Side-chain preferences of a nanobody at the surface of ApaG

The surface that this nanobody covers on ApaG, a Co2+/Mg2+ efflux protein from Alteromonadaceae, consists of β-strands and neighbouring loops. Much of it is glycine, alanine, serine, threonine and valine, small residues that leave the backbone within reach, with a few charged side chains among them. All structures and binding outcomes described here are computed rather than measured.

The target sequence is: MTLADDIKISVVTQLLENQSVPAENRYAFAYTIHMRNLSHYTVQLRNRYWQITNGNNKTHEVSGAGVVGEEPILEPNGEYTYTSGAVLDTPVGSMQGHFEFEDPTGNMFLVPVPIFSFIKANSVN

The starting nanobody, 115 residues long, is: QVQLQESGGGLVQAGGSLRLSCAVSGITDDNRDAYWYRQAPGKQRELVAIILGKDIVYYADSAKGRFTISRDNTKNTVYLQMDNLKPEDTAVYYCNANDGSDYYWGQGTQVTVSS

Numbering is sequential along each chain and follows no antibody scheme. Every mutation is in the binder, and each mutant is built from and compared with the best design so far, called the reference.

The first mutant is Y103F, in CDR3, where the tyrosine lies against target V68 and G69. When it is introduced into the reference, predicted binding declines sharply. The model cannot place the mutant reliably, so no new contacts can be read. Only a hydroxyl is removed, which suggests that this group matters, although the tyrosine's contacts do not show why.

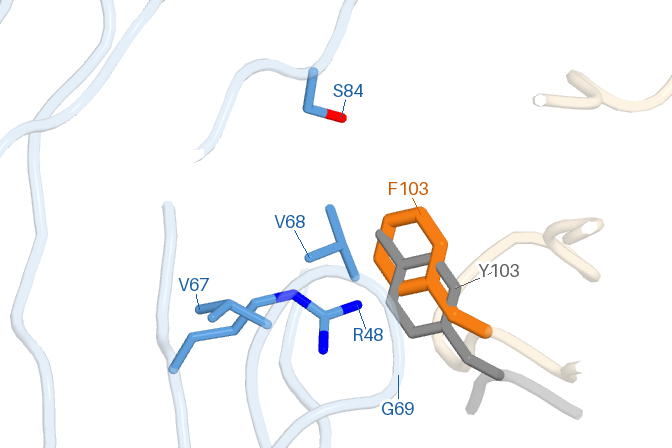
Y103F is shown with the old side chain in gray, the new one in orange, and target R48, V67, V68, G69 and S84 in blue. Dashes in these pictures mark polar contacts in a single prediction; the discussion ignores those that don't recur across predictions.

Y35R+D55V replaces a CDR1 tyrosine that touches target V68 and hydrogen-bonds to target S84, along with a CDR2 aspartate that forms a salt bridge with target R26. Binding is predicted to be greatly weakened relative to the reference. No dependable complex emerges. Both changes make the binder more positive against a site that contains arginines, which may be unfavourable, but their effects cannot be separated.

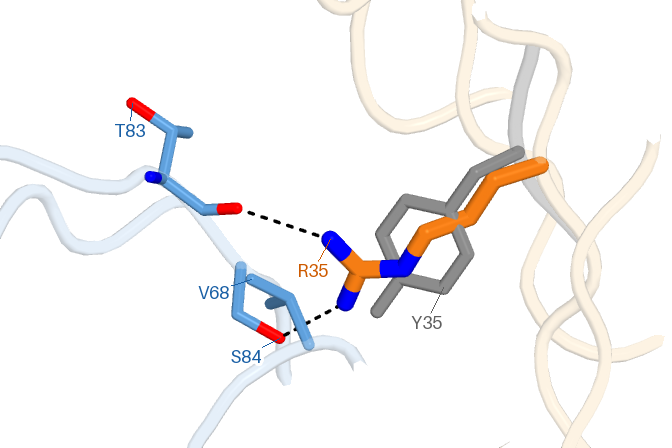
Y35R is shown beside target V68, T83 and S84.

The binder is next changed by L52Q+N96W. Its L52, in CDR2, rests on target G85 and V87, while its N96, in CDR3, only grazes target V68 and G69. What follows is a large predicted impairment, with the binding geometry unresolved. A polar amide on a nonpolar patch could be responsible, as could the bulk of tryptophan.

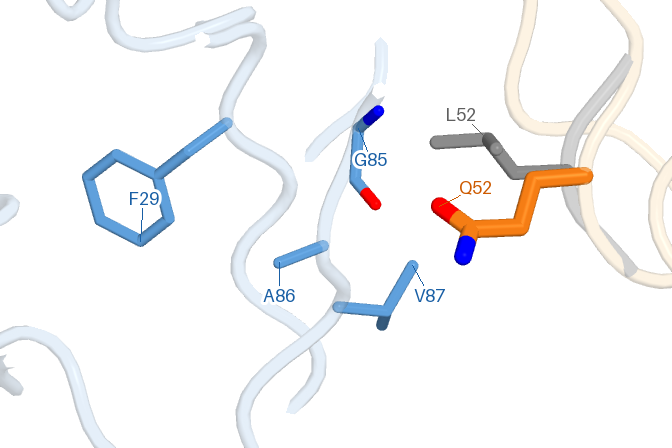
L52Q is laid onto the earlier design's pose, near target G85, A86 and V87.

Y35D exchanges the ring that meets target V68 and S84 for a short acidic side chain. For this mutation, the model expects binding to hold roughly level, and the reference is kept. The aspartate makes no stable target contact, but binder L47 now touches target T83 and binder I50 reaches target S84. These gains may offset the missing ring.

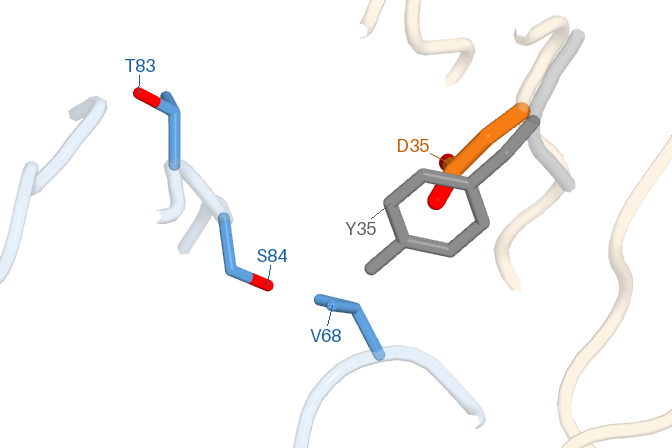
Y35D is shown with target V68, T83 and S84.

Y35D+Y103V combines that aspartate with a valine in place of the tyrosine covering target V68 and G69. When the pair enters the reference, predicted binding drops steeply, and the mutant has no reliable placement. Since Y35D alone is tolerated, Y103V is the likelier cause, though losing both rings around target V68 could compound the damage.

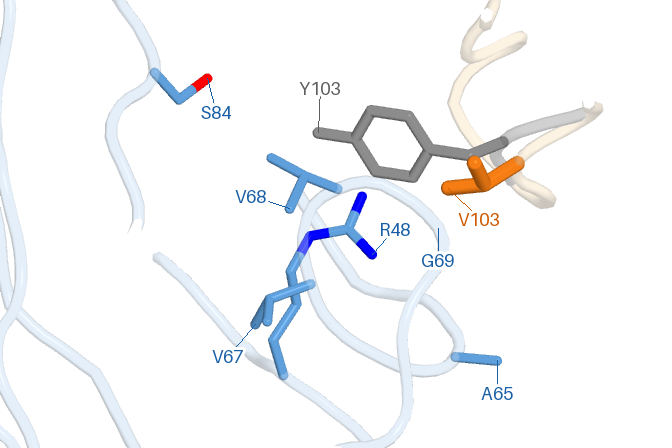
Y103V is superimposed on the earlier design's pose, near target R48, V68 and G69.

D55W puts a large aromatic residue in place of the aspartate paired with target R26. The prediction is of much weaker binding than the reference, with no trustworthy structure. The salt bridge may matter in this version of the loop, or the indole may simply be too large.

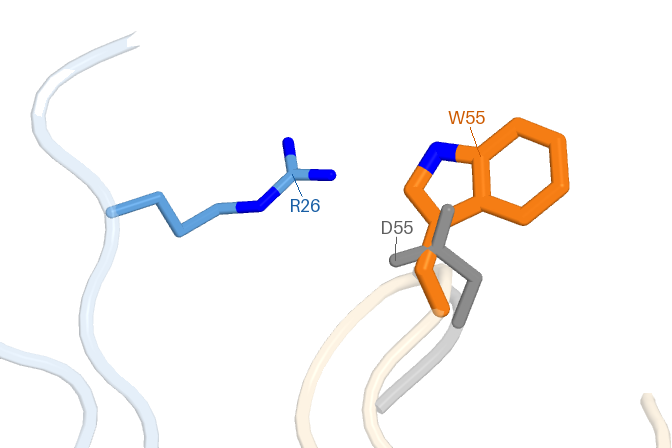
D55W is shown beside target R26.

L52H+S101V alters the leucine over target G85 and V87 and a CDR3 serine, which hydrogen-bonds through its backbone to target R48 and also bonds to the backbone of target S63. A severe loss of predicted binding follows, and the complex is left uncertain. Histidine is more polar than leucine and valine lacks the serine hydroxyl, so either could contribute.

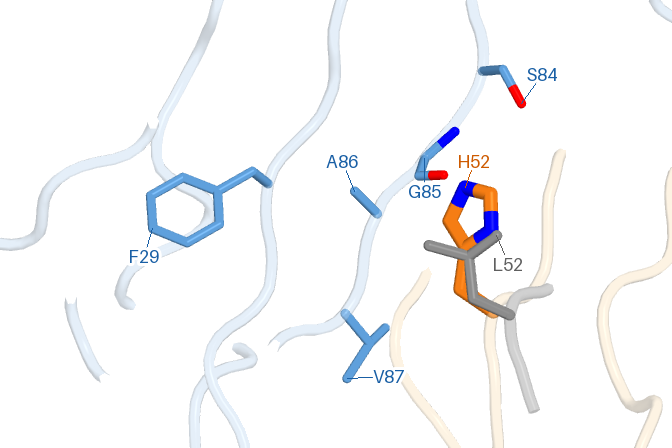
L52H is shown with target F29 and S84 through V87.

V57L lengthens a CDR2 residue whose backbone hydrogen-bonds to target Q19. Here the model expects binding to fall a long way, and it settles on no clear arrangement. The contacts do not explain this, since leucine offers the same backbone groups. Valine's β-branching may help to hold the local conformation.

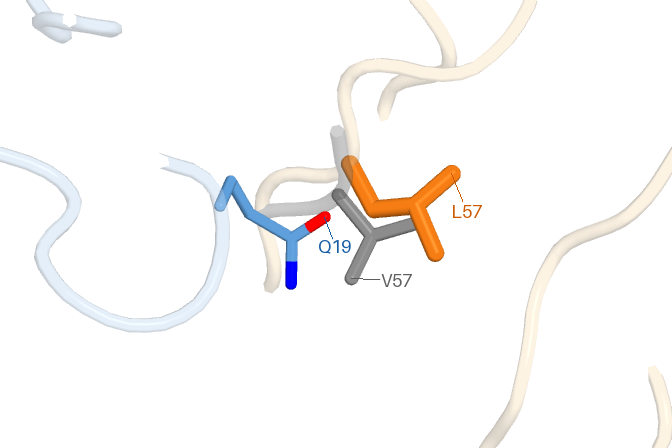
V57L is shown near target Q19.

D33Y+K54Y places tyrosines at a CDR1 and a CDR2 position, neither of which has a stable target contact. With both introduced, predicted binding improves, and this mutant becomes the reference. Binder Y33 lies on target G85 and hydrogen-bonds to its backbone, while binder Y54 leans against target R26 and V87. Binder I56 also reaches target R26, whose salt bridge with binder D55 is lost. Flat rings suit both exposed glycine and the long arginine side chain, so the added packing plausibly outweighs that loss, though neither mutation can be credited alone.

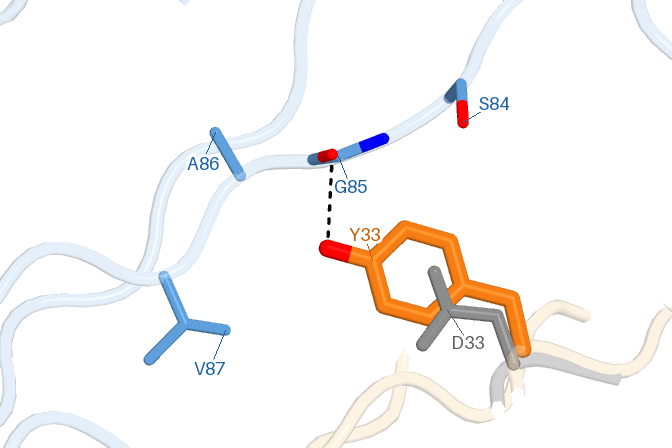
D33Y is shown along target S84, G85, A86 and V87.

L52N+I56A changes the leucine on target G85 and V87 and the CDR2 isoleucine set among target Q19, R26, A28 and V87. Computed binding is far weaker than that of the reference, and no contacts can be assigned with confidence. Both mutations remove nonpolar surface near target V87, which probably undermines CDR2 packing.

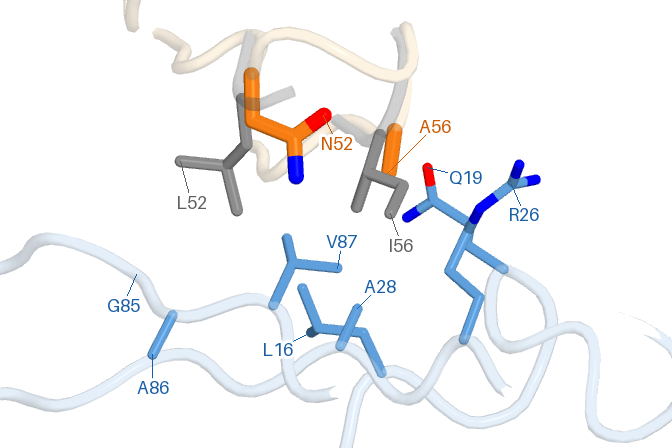
L52N+I56A is laid onto the earlier design's pose, with target Q19, R26, A28, G85 and V87.

The binder is then changed by L52V+Y58F, shortening the same leucine and removing the hydroxyl from a CDR2 tyrosine that contacts target A30 and T83. The predicted result is a marked impairment, without a dependable structure. Both new residues are hydrophobic, so that property alone seems insufficient; reach at position 52 or the hydroxyl at 58 may count.

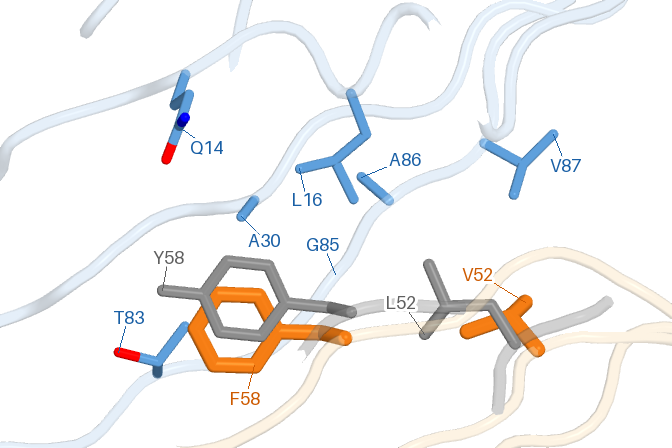
L52V+Y58F is shown with target A30, T83, G85 and V87.

Y54S+Y103V removes two rings, one against target R26 and V87, the other against target R48, V68 and G69 in this reference. For this pair, the model expects binding to fall heavily and cannot locate the binder reliably. Loss of aromatic cover in two parts of the site is a plausible cause.

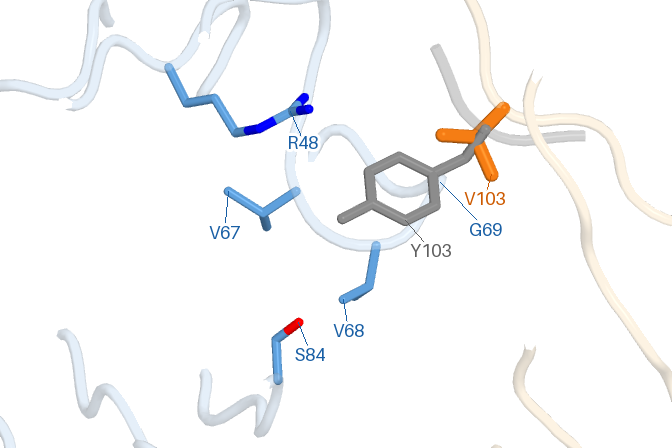
Y103V is overlaid on the earlier design's pose, beside target R48, V68 and G69.

I56P+Y58F replaces the isoleucine touching target Q19, R26, A28 and V87 and the tyrosine on target A30 and T83. When these are introduced, predicted binding declines greatly, and the geometry is undetermined. Proline may distort the backbone next to the bond between binder V57 and target Q19, but the share due to Y58F is unknown.

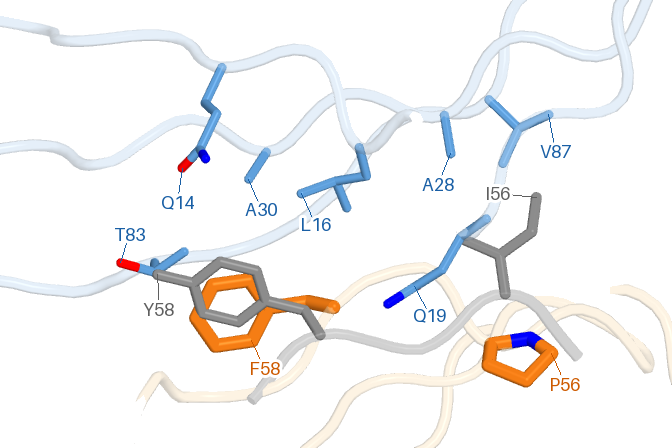
I56P+Y58F is shown with target Q19, A28, A30, T83 and V87.

Y33Q+D55G changes the tyrosine that covers and hydrogen-bonds to target G85, and an aspartate that now only brushes target Q19. Binding is predicted to be about unchanged, and the mutations are not retained. Binder Q33 keeps the bond to the target G85 backbone and adds one to target S84, while binder G55 stays marginal. The extra hydrogen bond may compensate for the ring.

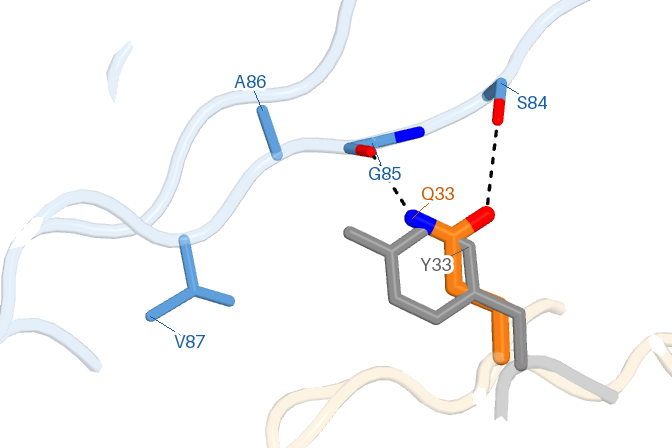
Y33Q is shown beside target S84 through V87.

The binder is changed by L52M, at the leucine lying over target G85 and V87. An enhancement of predicted binding follows, and the mutant becomes the reference. The methionine rests on target G85 and gains no new partner, so the contacts do not account for the improvement. Its flexible, unbranched, nonpolar chain may fit the shallow surface better.

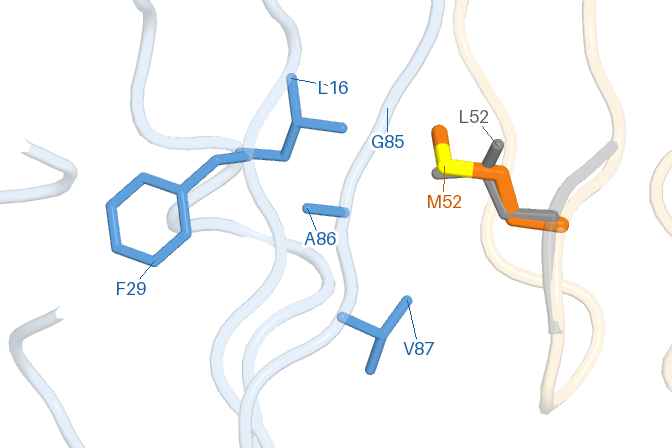
L52M is shown with target L16, F29, G85, A86 and V87.

Y103V, made on its own, shrinks the residue covering target V68 and G69. For this mutation, the model expects a large fall in binding. The valine still touches both target residues, and binder Y58 gains contact with target L16. Touching the loop thus appears insufficient; taken with Y103F, the result suggests a need for both the ring and its hydroxyl.

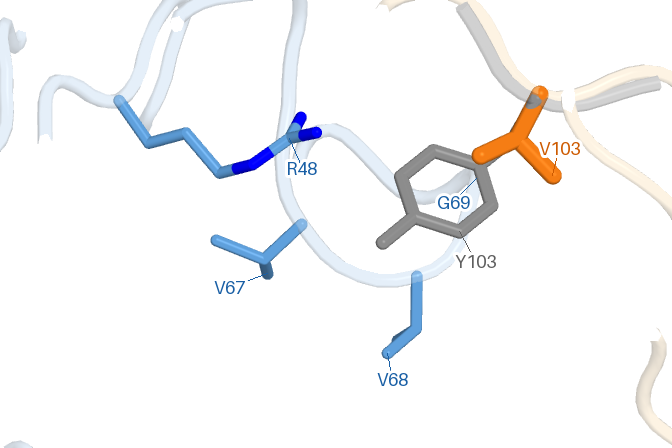
Y103V is shown against target R48, V67, V68 and G69.

G53Y+Y58H replaces a CDR2 glycine that scarcely reaches target V87 and the tyrosine on target A30 and T83. Once the pair is introduced, predicted binding declines sharply. Binder Y53 meets target V87 and binder Y103 gains target V67, but binder H58 keeps only target A30. The lost contact with target T83 may be costly, or a large ring at 53 may strain the loop.

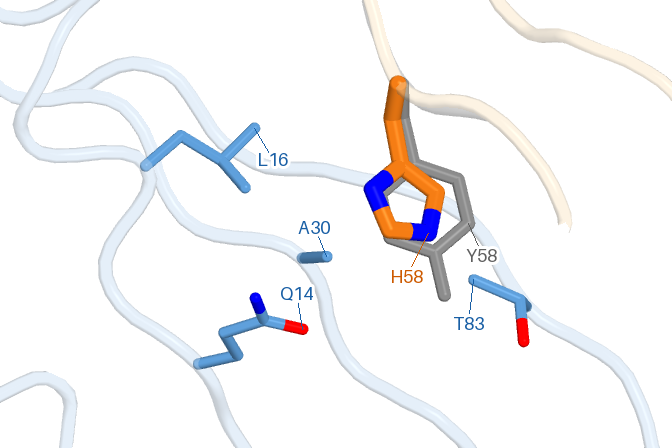
Y58H is shown with target Q14, L16, A30 and T83.

G53A+I56V adds a methyl group to that glycine near target V87 and trims one carbon from the isoleucine among target Q19, R26, A28 and V87. Predicted binding is improved relative to the reference, and both mutations are carried forward. Binder A53 now sits against target V87, binder V56 keeps the isoleucine's partners except target R26, and binder Y58 reaches target L16. Together, these small shifts in volume may seat CDR2 more snugly.

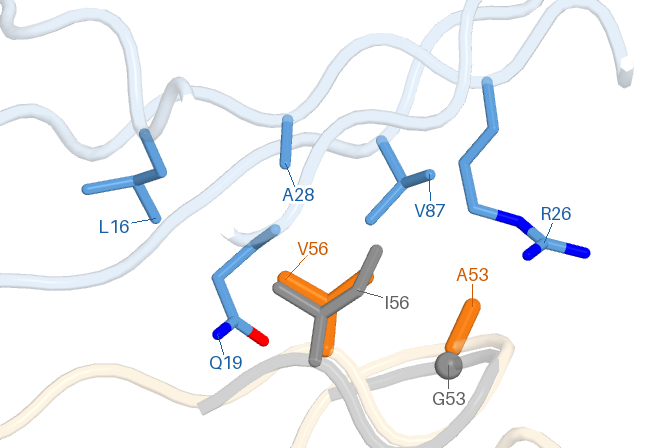
G53A+I56V is shown with target L16, Q19, R26, A28 and V87.

Y35K puts a lysine in place of the tyrosine that touches target V68 and bonds to target S84. What follows is a large impairment of predicted binding. The lysine hydrogen-bonds to target S84 and the target T83 backbone, but does not cover target V68. Binder A53 and Y103 lose their packing against target V87 and R48, respectively, and binder N96 loses a bond to the target V68 backbone. Since aspartate is tolerated here in the starting design and the arginine-containing mutant fares badly, a long, positive side chain is a likelier problem than the missing ring.

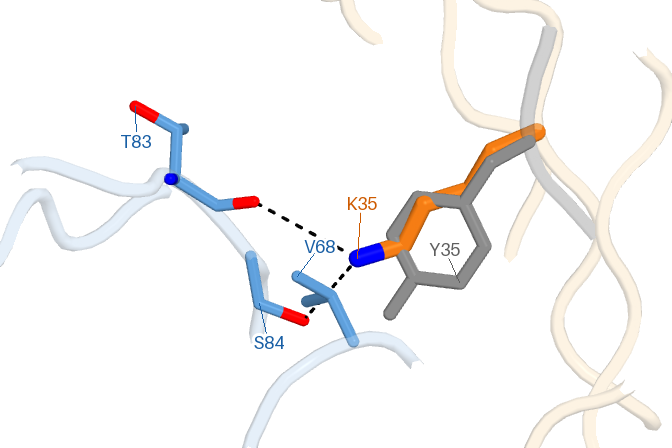
Y35K is shown near target V68, T83 and S84.

The best design overall carries D33Y+L52M+G53A+K54Y+I56V. It is predicted to bind far better than the starting nanobody, and its interface is modelled with confidence.

Its sequence is: QVQLQESGGGLVQAGGSLRLSCAVSGITDDNRYAYWYRQAPGKQRELVAIIMAYDVVYYADSAKGRFTISRDNTKNTVYLQMDNLKPEDTAVYYCNANDGSDYYWGQGTQVTVSS

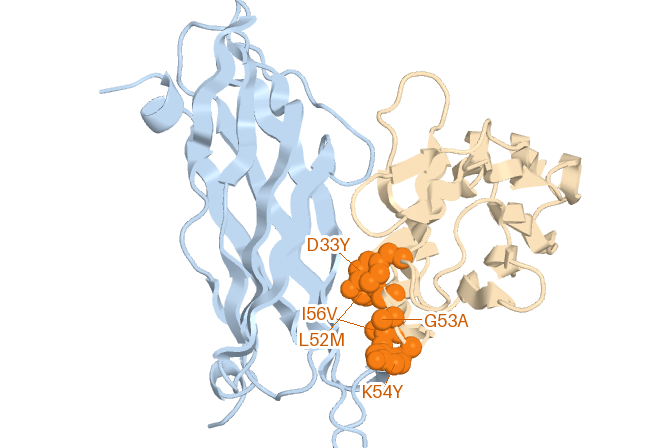
The whole final complex is shown with the target in pale blue, the binder in pale orange and the side chains that differ from the start as orange spheres.

The predictions favor a binder whose CDR2 fits closely over target G85 and V87, with methionine at 52 and modest nonpolar residues, alanine and valine, at 53 and 56. They also favor tyrosines at binder 33 and 54, the first bonding to the target backbone and the second covering target R26 and V87, though glutamine serves at 33 alongside D55G. The gains at 33 and 54, like those at 53 and 56, are established only as pairs. Binder Y103 is best kept over target V68 and G69, as is V57 beside target Q19 and, less certainly, Y58 on target L16, A30 and T83. Binder N96 and S101 add hydrogen bonds, and the framework contributes through L47, W105 and a salt bridge from R45 to target E70.

The same predictions argue against a positive side chain at binder 35, phenylalanine or valine at 103, leucine at 57 and, at least in the starting loop, tryptophan at 55. Polar or shorter residues at 52, tyrosine at 53, and alanine or proline at 56 are also suspect, although each appears only in double mutants.